An arginine marked one edge of the site, in a loop just beyond a short helix rich in aliphatic side chains. It belonged to the target, a bacterial phosphomevalonate dehydratase small subunit-like domain-containing protein, of which the sequence used may be a single domain.

The target sequence was: MIELRGRGIVPGVAEAPALVTHEPISGFGGIDVATGTIIEPRHELFGVCFTGRVLVFPGAKGSSGWSGFFQSTRLMGTAPAAMVFDVLTTKAVLGAIVTRVPTVVQAVPSALDVVRTGDVVRVDGTSGLIQVRCDDARTLRSSGDDDGSFTQWKTSSDRR

The starting design, an 88-residue minibinder, was: VEEYLKYYNEEFADKIEKLAAIMKKSGVSPMISLVVAYALYLFYLLNGGKLTEKDIDKAVEKAKEEWGFSEKELKTIRKGMLKVRKEL

Predicted complex (target, then binder):
Amino acid sequence: MIELRGRGIVPGVAEAPALVTHEPISGFGGIDVATGTIIEPRHELFGVCFTGRVLVFPGAKGSSGWSGFFQSTRLMGTAPAAMVFDVLTTKAVLGAIVTRVPTVVQAVPSALDVVRTGDVVRVDGTSGLIQVRCDDARTLRSSGDDDGSFTQWKTSSDRR
Amino acid sequence: VEEYLKYYNEEFADKIEKLAAIMKKSGVSPMISLVVAYALYLFYLLNGGKLTEKDIDKAVEKAKEEWGFSEKELKTIRKGMLKVRKEL
Repeated sequence: MIELRGRGIVPGVAEAPALVTHEPISGFGGIDVATGTIIEPRHELFGVCFTGRVLVFPGAKGSSGWSGFFQSTRLMGTAPAAMVFDVLTTKAVLGAIVTRVPTVVQAVPSALDVVRTGDVVRVDGTSGLIQVRCDDARTLRSSGDDDGSFTQWKTSSDRR
Repeated sequence: VEEYLKYYNEEFADKIEKLAAIMKKSGVSPMISLVVAYALYLFYLLNGGKLTEKDIDKAVEKAKEEWGFSEKELKTIRKGMLKVRKEL
């Protein structure tokens, strides 16, 4: 189990498989609200459904209508189970608020650096806690973060 | 945006959607209604629970600058904003 902490902006708890992208998501021309699917032709998640997933992404792009598109996913029953993102824009925050799914922002370390698609993630938008269930090998590596040279370098280089 | 995170909760979302419904009933598009309701309510909270007609005039001018609305559209938006003010 890996734990991350960020700022909870929409309260509630959801636990679901993650869907991770390193590319910002558009509302208009970016998602199909009826199917909960990424439809931007060149997006790395093109054709992928986010419904019921913990959606982990860098932030919103495109028009300020973004919030209305994500609200529509709630109204149509195609919304993600939770949202986790790093870049705060008015459209992304308003979108999370009106989509009403548990949302944590600006986790440290970034969820984009830790979470992989398919990981079971529990998002607590009240506390800002994110809990990532991953395989035992990755859990040992993440908790140790232990390439011994990395640990030694950080300890040795405290004079900067 | 970051200085405003402390206001975001279920009550905030409920209020935004109620205020957006008021904007929509005045003839404002659904997407603009959400954005305007959010901006007005956040301003109201940050301004000690006050939203005057003078504040509405400023909000209309800001909407004109950011969105490029026609005079007809601005009139509709202002009408909706005044109704939102009465609800607050």

All structures and outcomes were computed rather than measured, with changes in binding reflecting how a predictive model judged each variant's interface. Each candidate was compared with its parent, the best design up to that point.

The first candidate carried p.Val35Asn in the binder's second helix. The valine had no assignable contacts, because the starting design could not be placed reliably on the target. The candidate was expected to be a stronger binder and became the parent. Asn35 formed a hydrogen bond to the backbone of target Ser64, suggesting that its amide offered an anchor that valine could not.

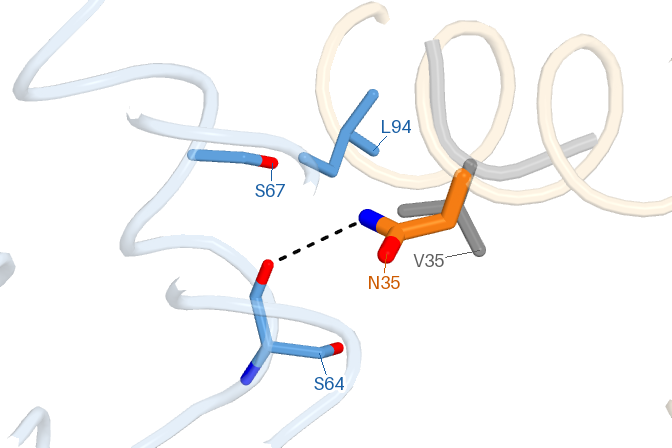
The p.Val35Asn site, with the old side chain in gray, the new one in orange and target Ser64, Ser67 and Leu94 in blue. The close-ups each come from a single predicted structure, whose polar contacts are dashed; the text goes by what most predictions agree on, which may be fewer bonds.

In the first helix, p.Glu17Pro replaced a glutamate that hydrogen-bonded to target Gln71 and formed salt bridges with target Arg74 and Arg100. A large predicted loss followed, and the parent was kept. The candidate had no dependable binding position, plausibly because those polar links were gone, although proline may also have distorted the helix.

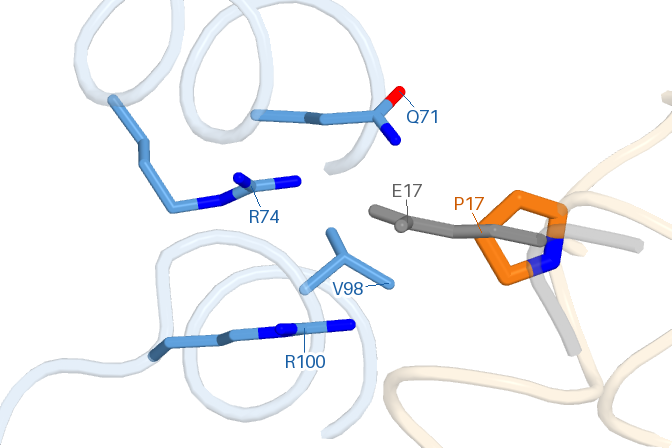
Mutation p.Glu17Pro beside target Gln71, Arg74, Val98 and Arg100.

The mutation p.Tyr8Gly removed a ring in the binder's N-terminal loop that rested against target Ile97. This candidate was predicted to bind much more tightly and was carried forward. Gly8 only grazed target Ile9, Val10, Pro11 and Ile97, but binder Tyr38 now packed against Ile97, while binder Glu2 and Leu5 met target Arg7 through a salt bridge and packing, respectively. The bulky tyrosine may have prevented the surrounding residues from settling onto the target.

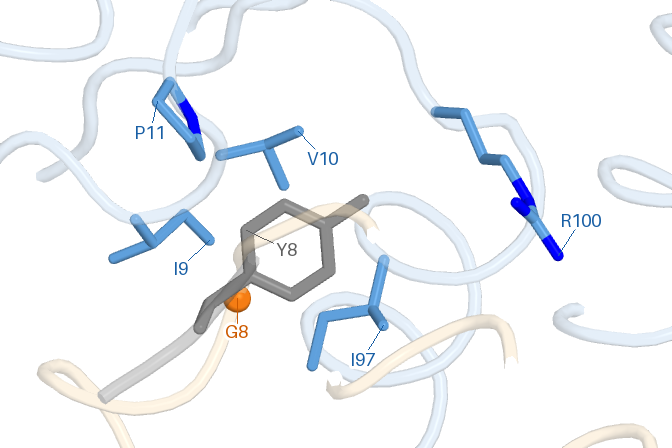
Mutation p.Tyr8Gly with target Ile9, Val10, Pro11, Ile97 and Arg100.

With p.Asn35Glu, an acid replaced the amide bonded to the backbone of target Ser64. The result was a predicted loss, so asparagine stayed. Glu35 hydrogen-bonded to target Ser67 and lay against target Leu94, but binder Leu34 and Tyr38 lost their packing with target Ser67 and Ile97, respectively. In this parent, the longer, charged side chain seemed to fit at its neighbours' expense.

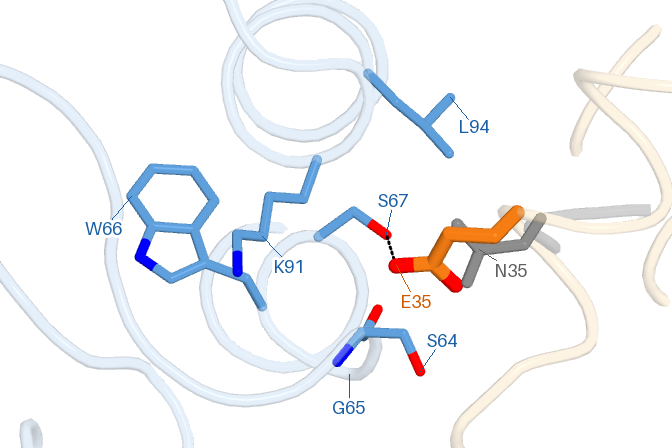
Mutation p.Asn35Glu among target Ser64, Ser67, Lys91 and Leu94.

Another candidate introduced p.Glu10Pro in the first helix, where the glutamate had only marginal contact with target Arg100. Predicted binding was essentially unchanged, and the mutation was not adopted. Pro10 skimmed target Pro11 and Arg100, while binder Asn9 ceased to pack against Pro11. Proline is often tolerated near the start of a helix, which may have applied here.

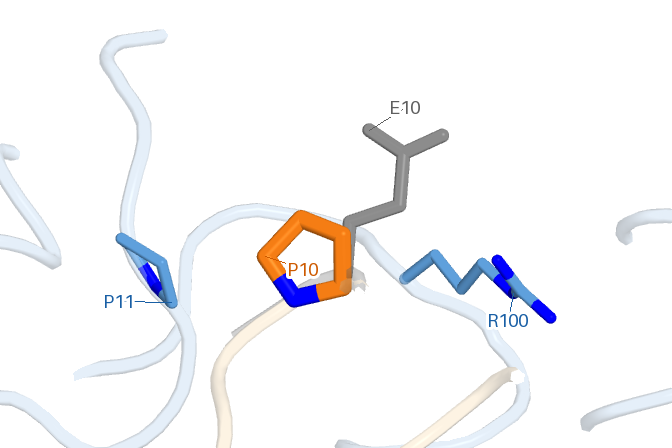
Mutation p.Glu10Pro near target Pro11 and Arg100.

The second-helix mutation p.Leu34Arg altered a leucine seated against target Ser67 and Val98. The candidate was expected to be a far weaker binder and was set aside. No reliable arrangement of the complex emerged, probably because a long, charged side chain was poorly suited to the space beside the nonpolar valine.

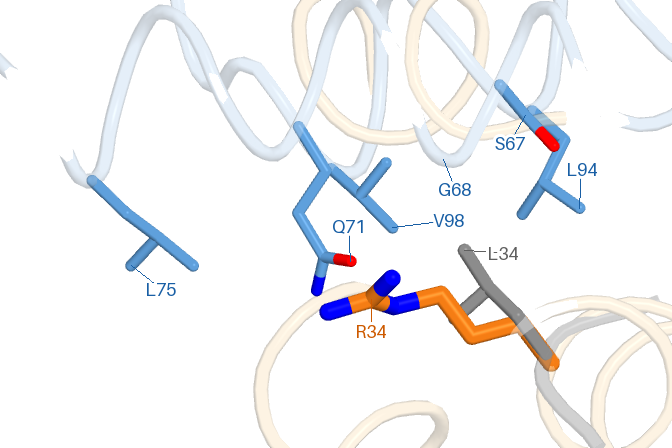
Mutation p.Leu34Arg laid onto the parent's pose, with target Ser67, Gln71, Leu94 and Val98.

Binder Asp14, in the first helix, formed a salt bridge with target Arg100 before the mutation p.Asp14Tyr. Predicted binding fell sharply, and the aspartate was retained. The tyrosine variant could not be positioned with confidence, consistent with a need for negative charge beside this arginine, though the ring's bulk may have contributed.

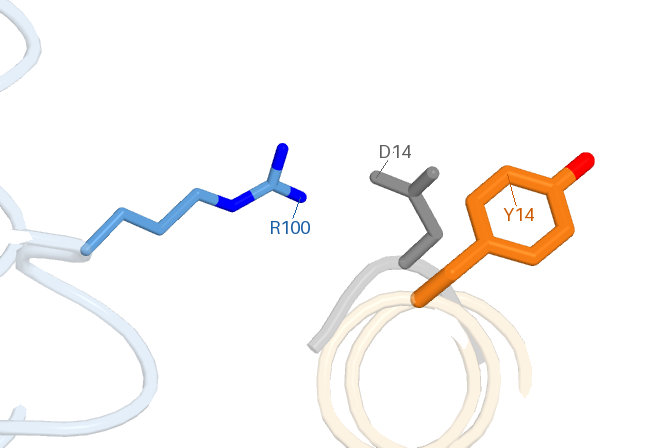
Mutation p.Asp14Tyr opposite target Arg100.

The mutation p.Glu17Met again replaced the binder glutamate linked to target Gln71, Arg74 and Arg100. This candidate was predicted to bind far more weakly and was discarded. Its placement on the target was uncertain, as with proline. Because methionine suits helices, the two results together pointed to loss of the carboxylate as the likely common cause.

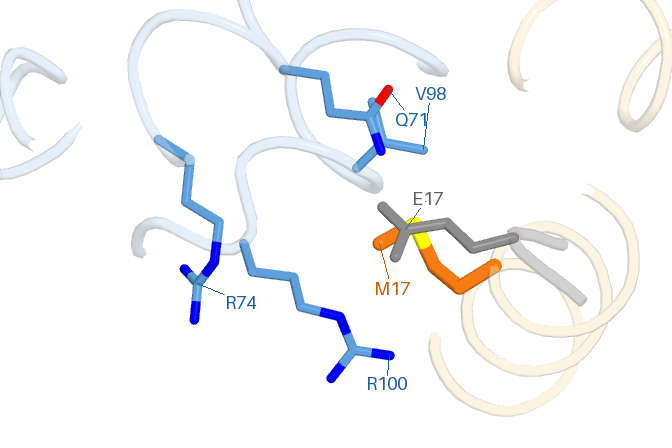
Mutation p.Glu17Met beside target Gln71, Arg74, Val98 and Arg100.

In the second helix, p.Ala39Lys lengthened a residue that had no consistent contact with the target. It brought a predicted gain and entered the parent. Lys39 made only glancing contact with target Thr90. Its reach or charge may have helped, but so light a contact did not explain the result.

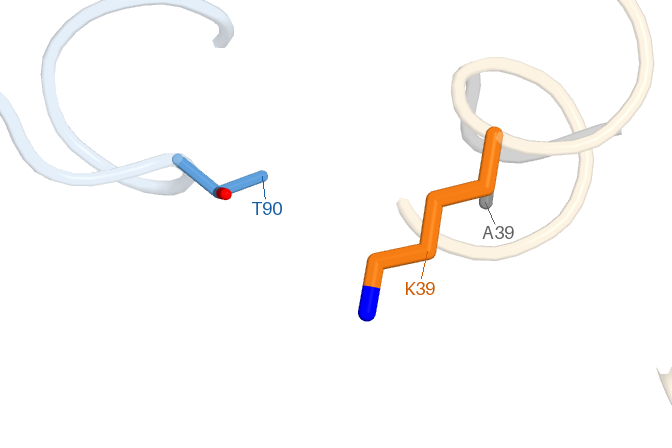
Mutation p.Ala39Lys near target Thr90.

At the binder's N-terminus, p.Val1Asp replaced a valine with no lasting target partner. The candidate was predicted to bind more tightly and became the parent. Asp1 likewise had no partner, yet binder Glu2 gained a backbone hydrogen bond to target Arg7, and binder Ile16 packed against target Leu94. The effect appeared indirect, perhaps arising from a shift in the terminal loop.

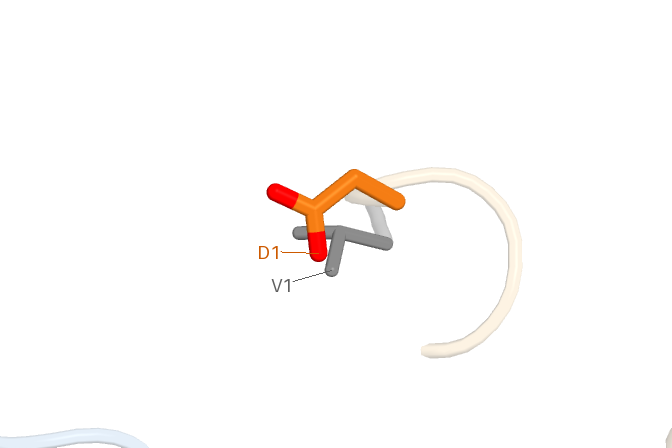
Mutation p.Val1Asp, with no target residue close enough to be drawn.

The mutation p.Asn35Glu then recurred in a parent containing Asp1 and Lys39, where Asn35 still bonded to the backbone of target Ser64. This time the candidate was expected to be a stronger binder, and it was kept. Glu35 lay against target Thr90, and binder Met31 gained a hydrogen bond with target Gly65, backbone to backbone. Binder Tyr4 and Ile16 lost their packing against target Val93 and Leu94, respectively. Lys39, a helical turn away, may have oriented the glutamate or offset its charge, but its influence was not separated from that of Asp1.

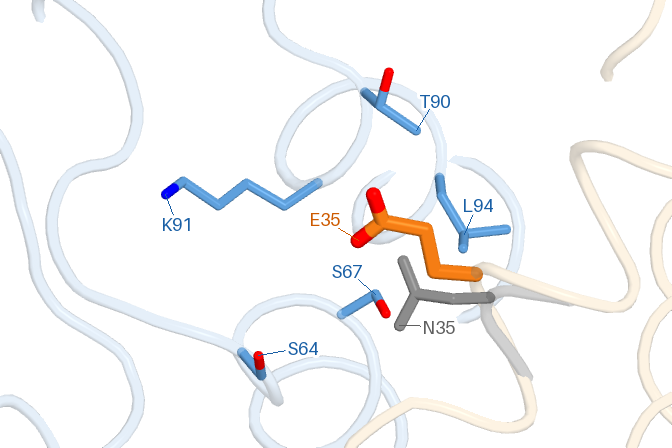
Mutation p.Asn35Glu among target Ser64, Ser67, Thr90, Lys91 and Leu94.

In the N-terminal loop, p.Lys6Gln neutralised a lysine that brushed target Arg7. A predicted loss left the parent in place. Gln6 had no persistent target contact, and the loss of so faint an interaction offered no clear explanation.

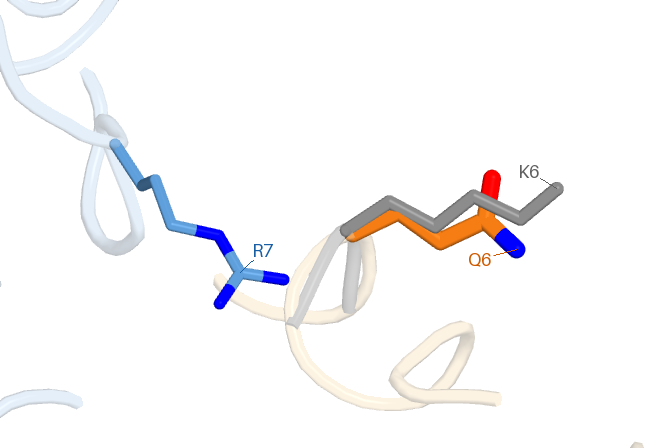
Mutation p.Lys6Gln near target Arg7.

Nearby, p.Tyr4Met exchanged a ring lightly touching target Leu88 and Val93 for a flexible chain. The candidate was predicted to bind more weakly and was dropped. Met4 did pack against target Val93, so closer contact alone was insufficient. The ring may instead have helped to shape the binder's loop.

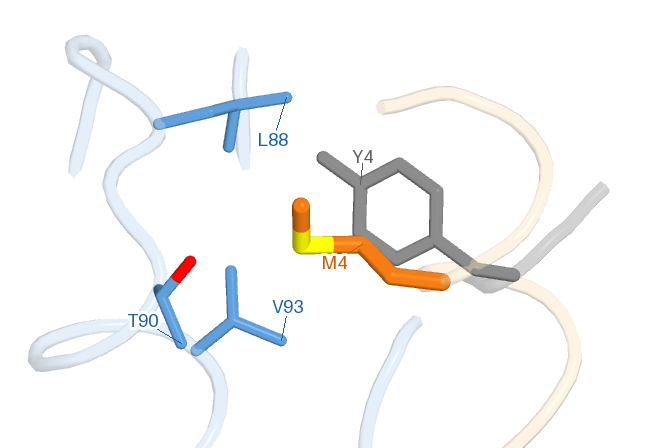
Mutation p.Tyr4Met with target Leu88, Thr90 and Val93.

The mutation p.Phe12Tyr added a hydroxyl to a first-helix ring resting on target Ile97. The predicted loss was large, and phenylalanine was retained. Tyr12 kept that contact, and binder Tyr4 and Ile16 regained their packing. However, binder Glu35 moved from target Thr90 to Leu94, binder Met31 lost its hydrogen bond with target Gly65, and binder Asn9 no longer packed against target Pro11. Accommodating the hydroxyl may have shifted the binder across the site.

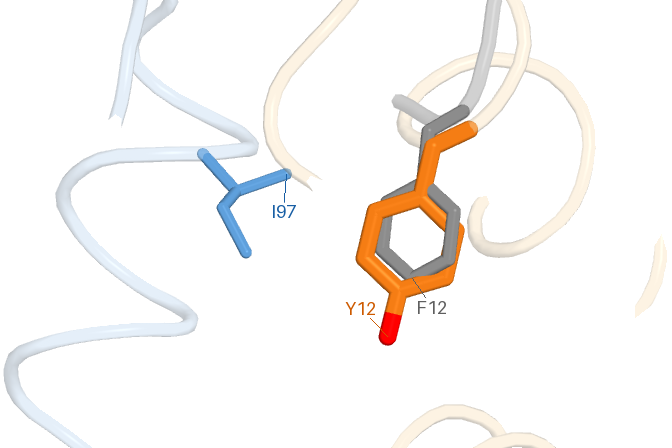
Mutation p.Phe12Tyr against target Ile97.

With p.Glu2Asn, a shorter, neutral residue replaced the loop glutamate that held target Arg7 through a salt bridge and a backbone hydrogen bond. The candidate was expected to be a weaker binder and was not kept. Asn2 merely grazed target Gly8. Binder Tyr4 now met target Arg7 and Ile9, binder Leu5 exchanged target Val93 for Thr126, and binder Asn9 lost its packing with target Pro11. Without the charge pair, the loop apparently settled less favourably.

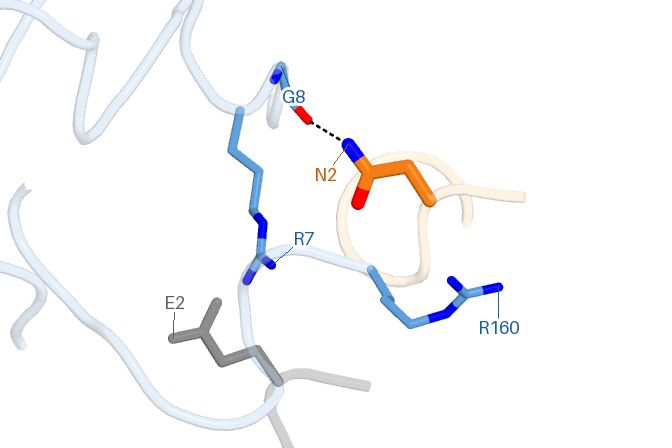
Mutation p.Glu2Asn, with the parent laid onto the new pose, near target Arg7, Gly8 and Arg160.

In the first helix, p.Ile16Leu moved the branch point of a side chain in slight contact with target Leu94 and Val98. Predicted binding stayed about the same, and the parent stood. Leu16 lightly touched both residues and target Ile97, while binder Ala13 lost its packing against Ile97. This loose contact seemed to accommodate either isomer.

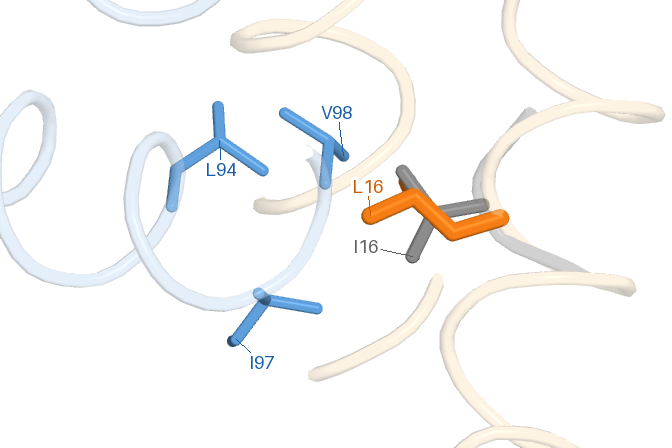
Mutation p.Ile16Leu with target Leu94, Ile97 and Val98.

The best design overall combined p.Val1Asp, p.Tyr8Gly, p.Val35Glu (by way of asparagine) and p.Ala39Lys. It had a confidently modelled interface and was predicted to bind far more tightly than the starting design.

Its sequence was: DEEYLKYGNEEFADKIEKLAAIMKKSGVSPMISLEVAYKLYLFYLLNGGKLTEKDIDKAVEKAKEEWGFSEKELKTIRKGMLKVRKEL

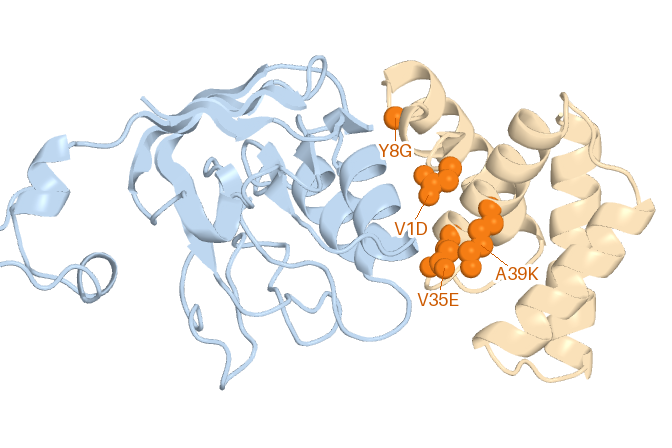
The final complex, with the target in pale blue, the binder in pale orange and side chains differing from the start as orange spheres.

Taken together, the predictions favoured acidic residues facing the target's arginines: binder Glu2 at Arg7, Asp14 at Arg100, and Glu17 at Arg74 and Arg100. Binder Glu10 also paired with Arg100 in the final model, though it had earlier appeared replaceable. The target's nonpolar helix was covered by hydrophobic side chains, with binder Phe12, Ala13 and Tyr38 on Ile97, Leu34 on Val98, and Leu5 on Val93. Binder Met31 added a backbone hydrogen bond with target Gly65.

The predictions also favoured glycine over tyrosine at binder position 8, aspartate at 1, tyrosine at 4, and lysine at 6 and 39. Position 35 preferred a polar residue, with glutamate surpassing asparagine only once Asp1 and Lys39 were present. The changes most clearly to avoid, given their large predicted losses, were removing the acid at binder position 14 or 17, placing arginine at 34, and adding a hydroxyl to the ring at 12.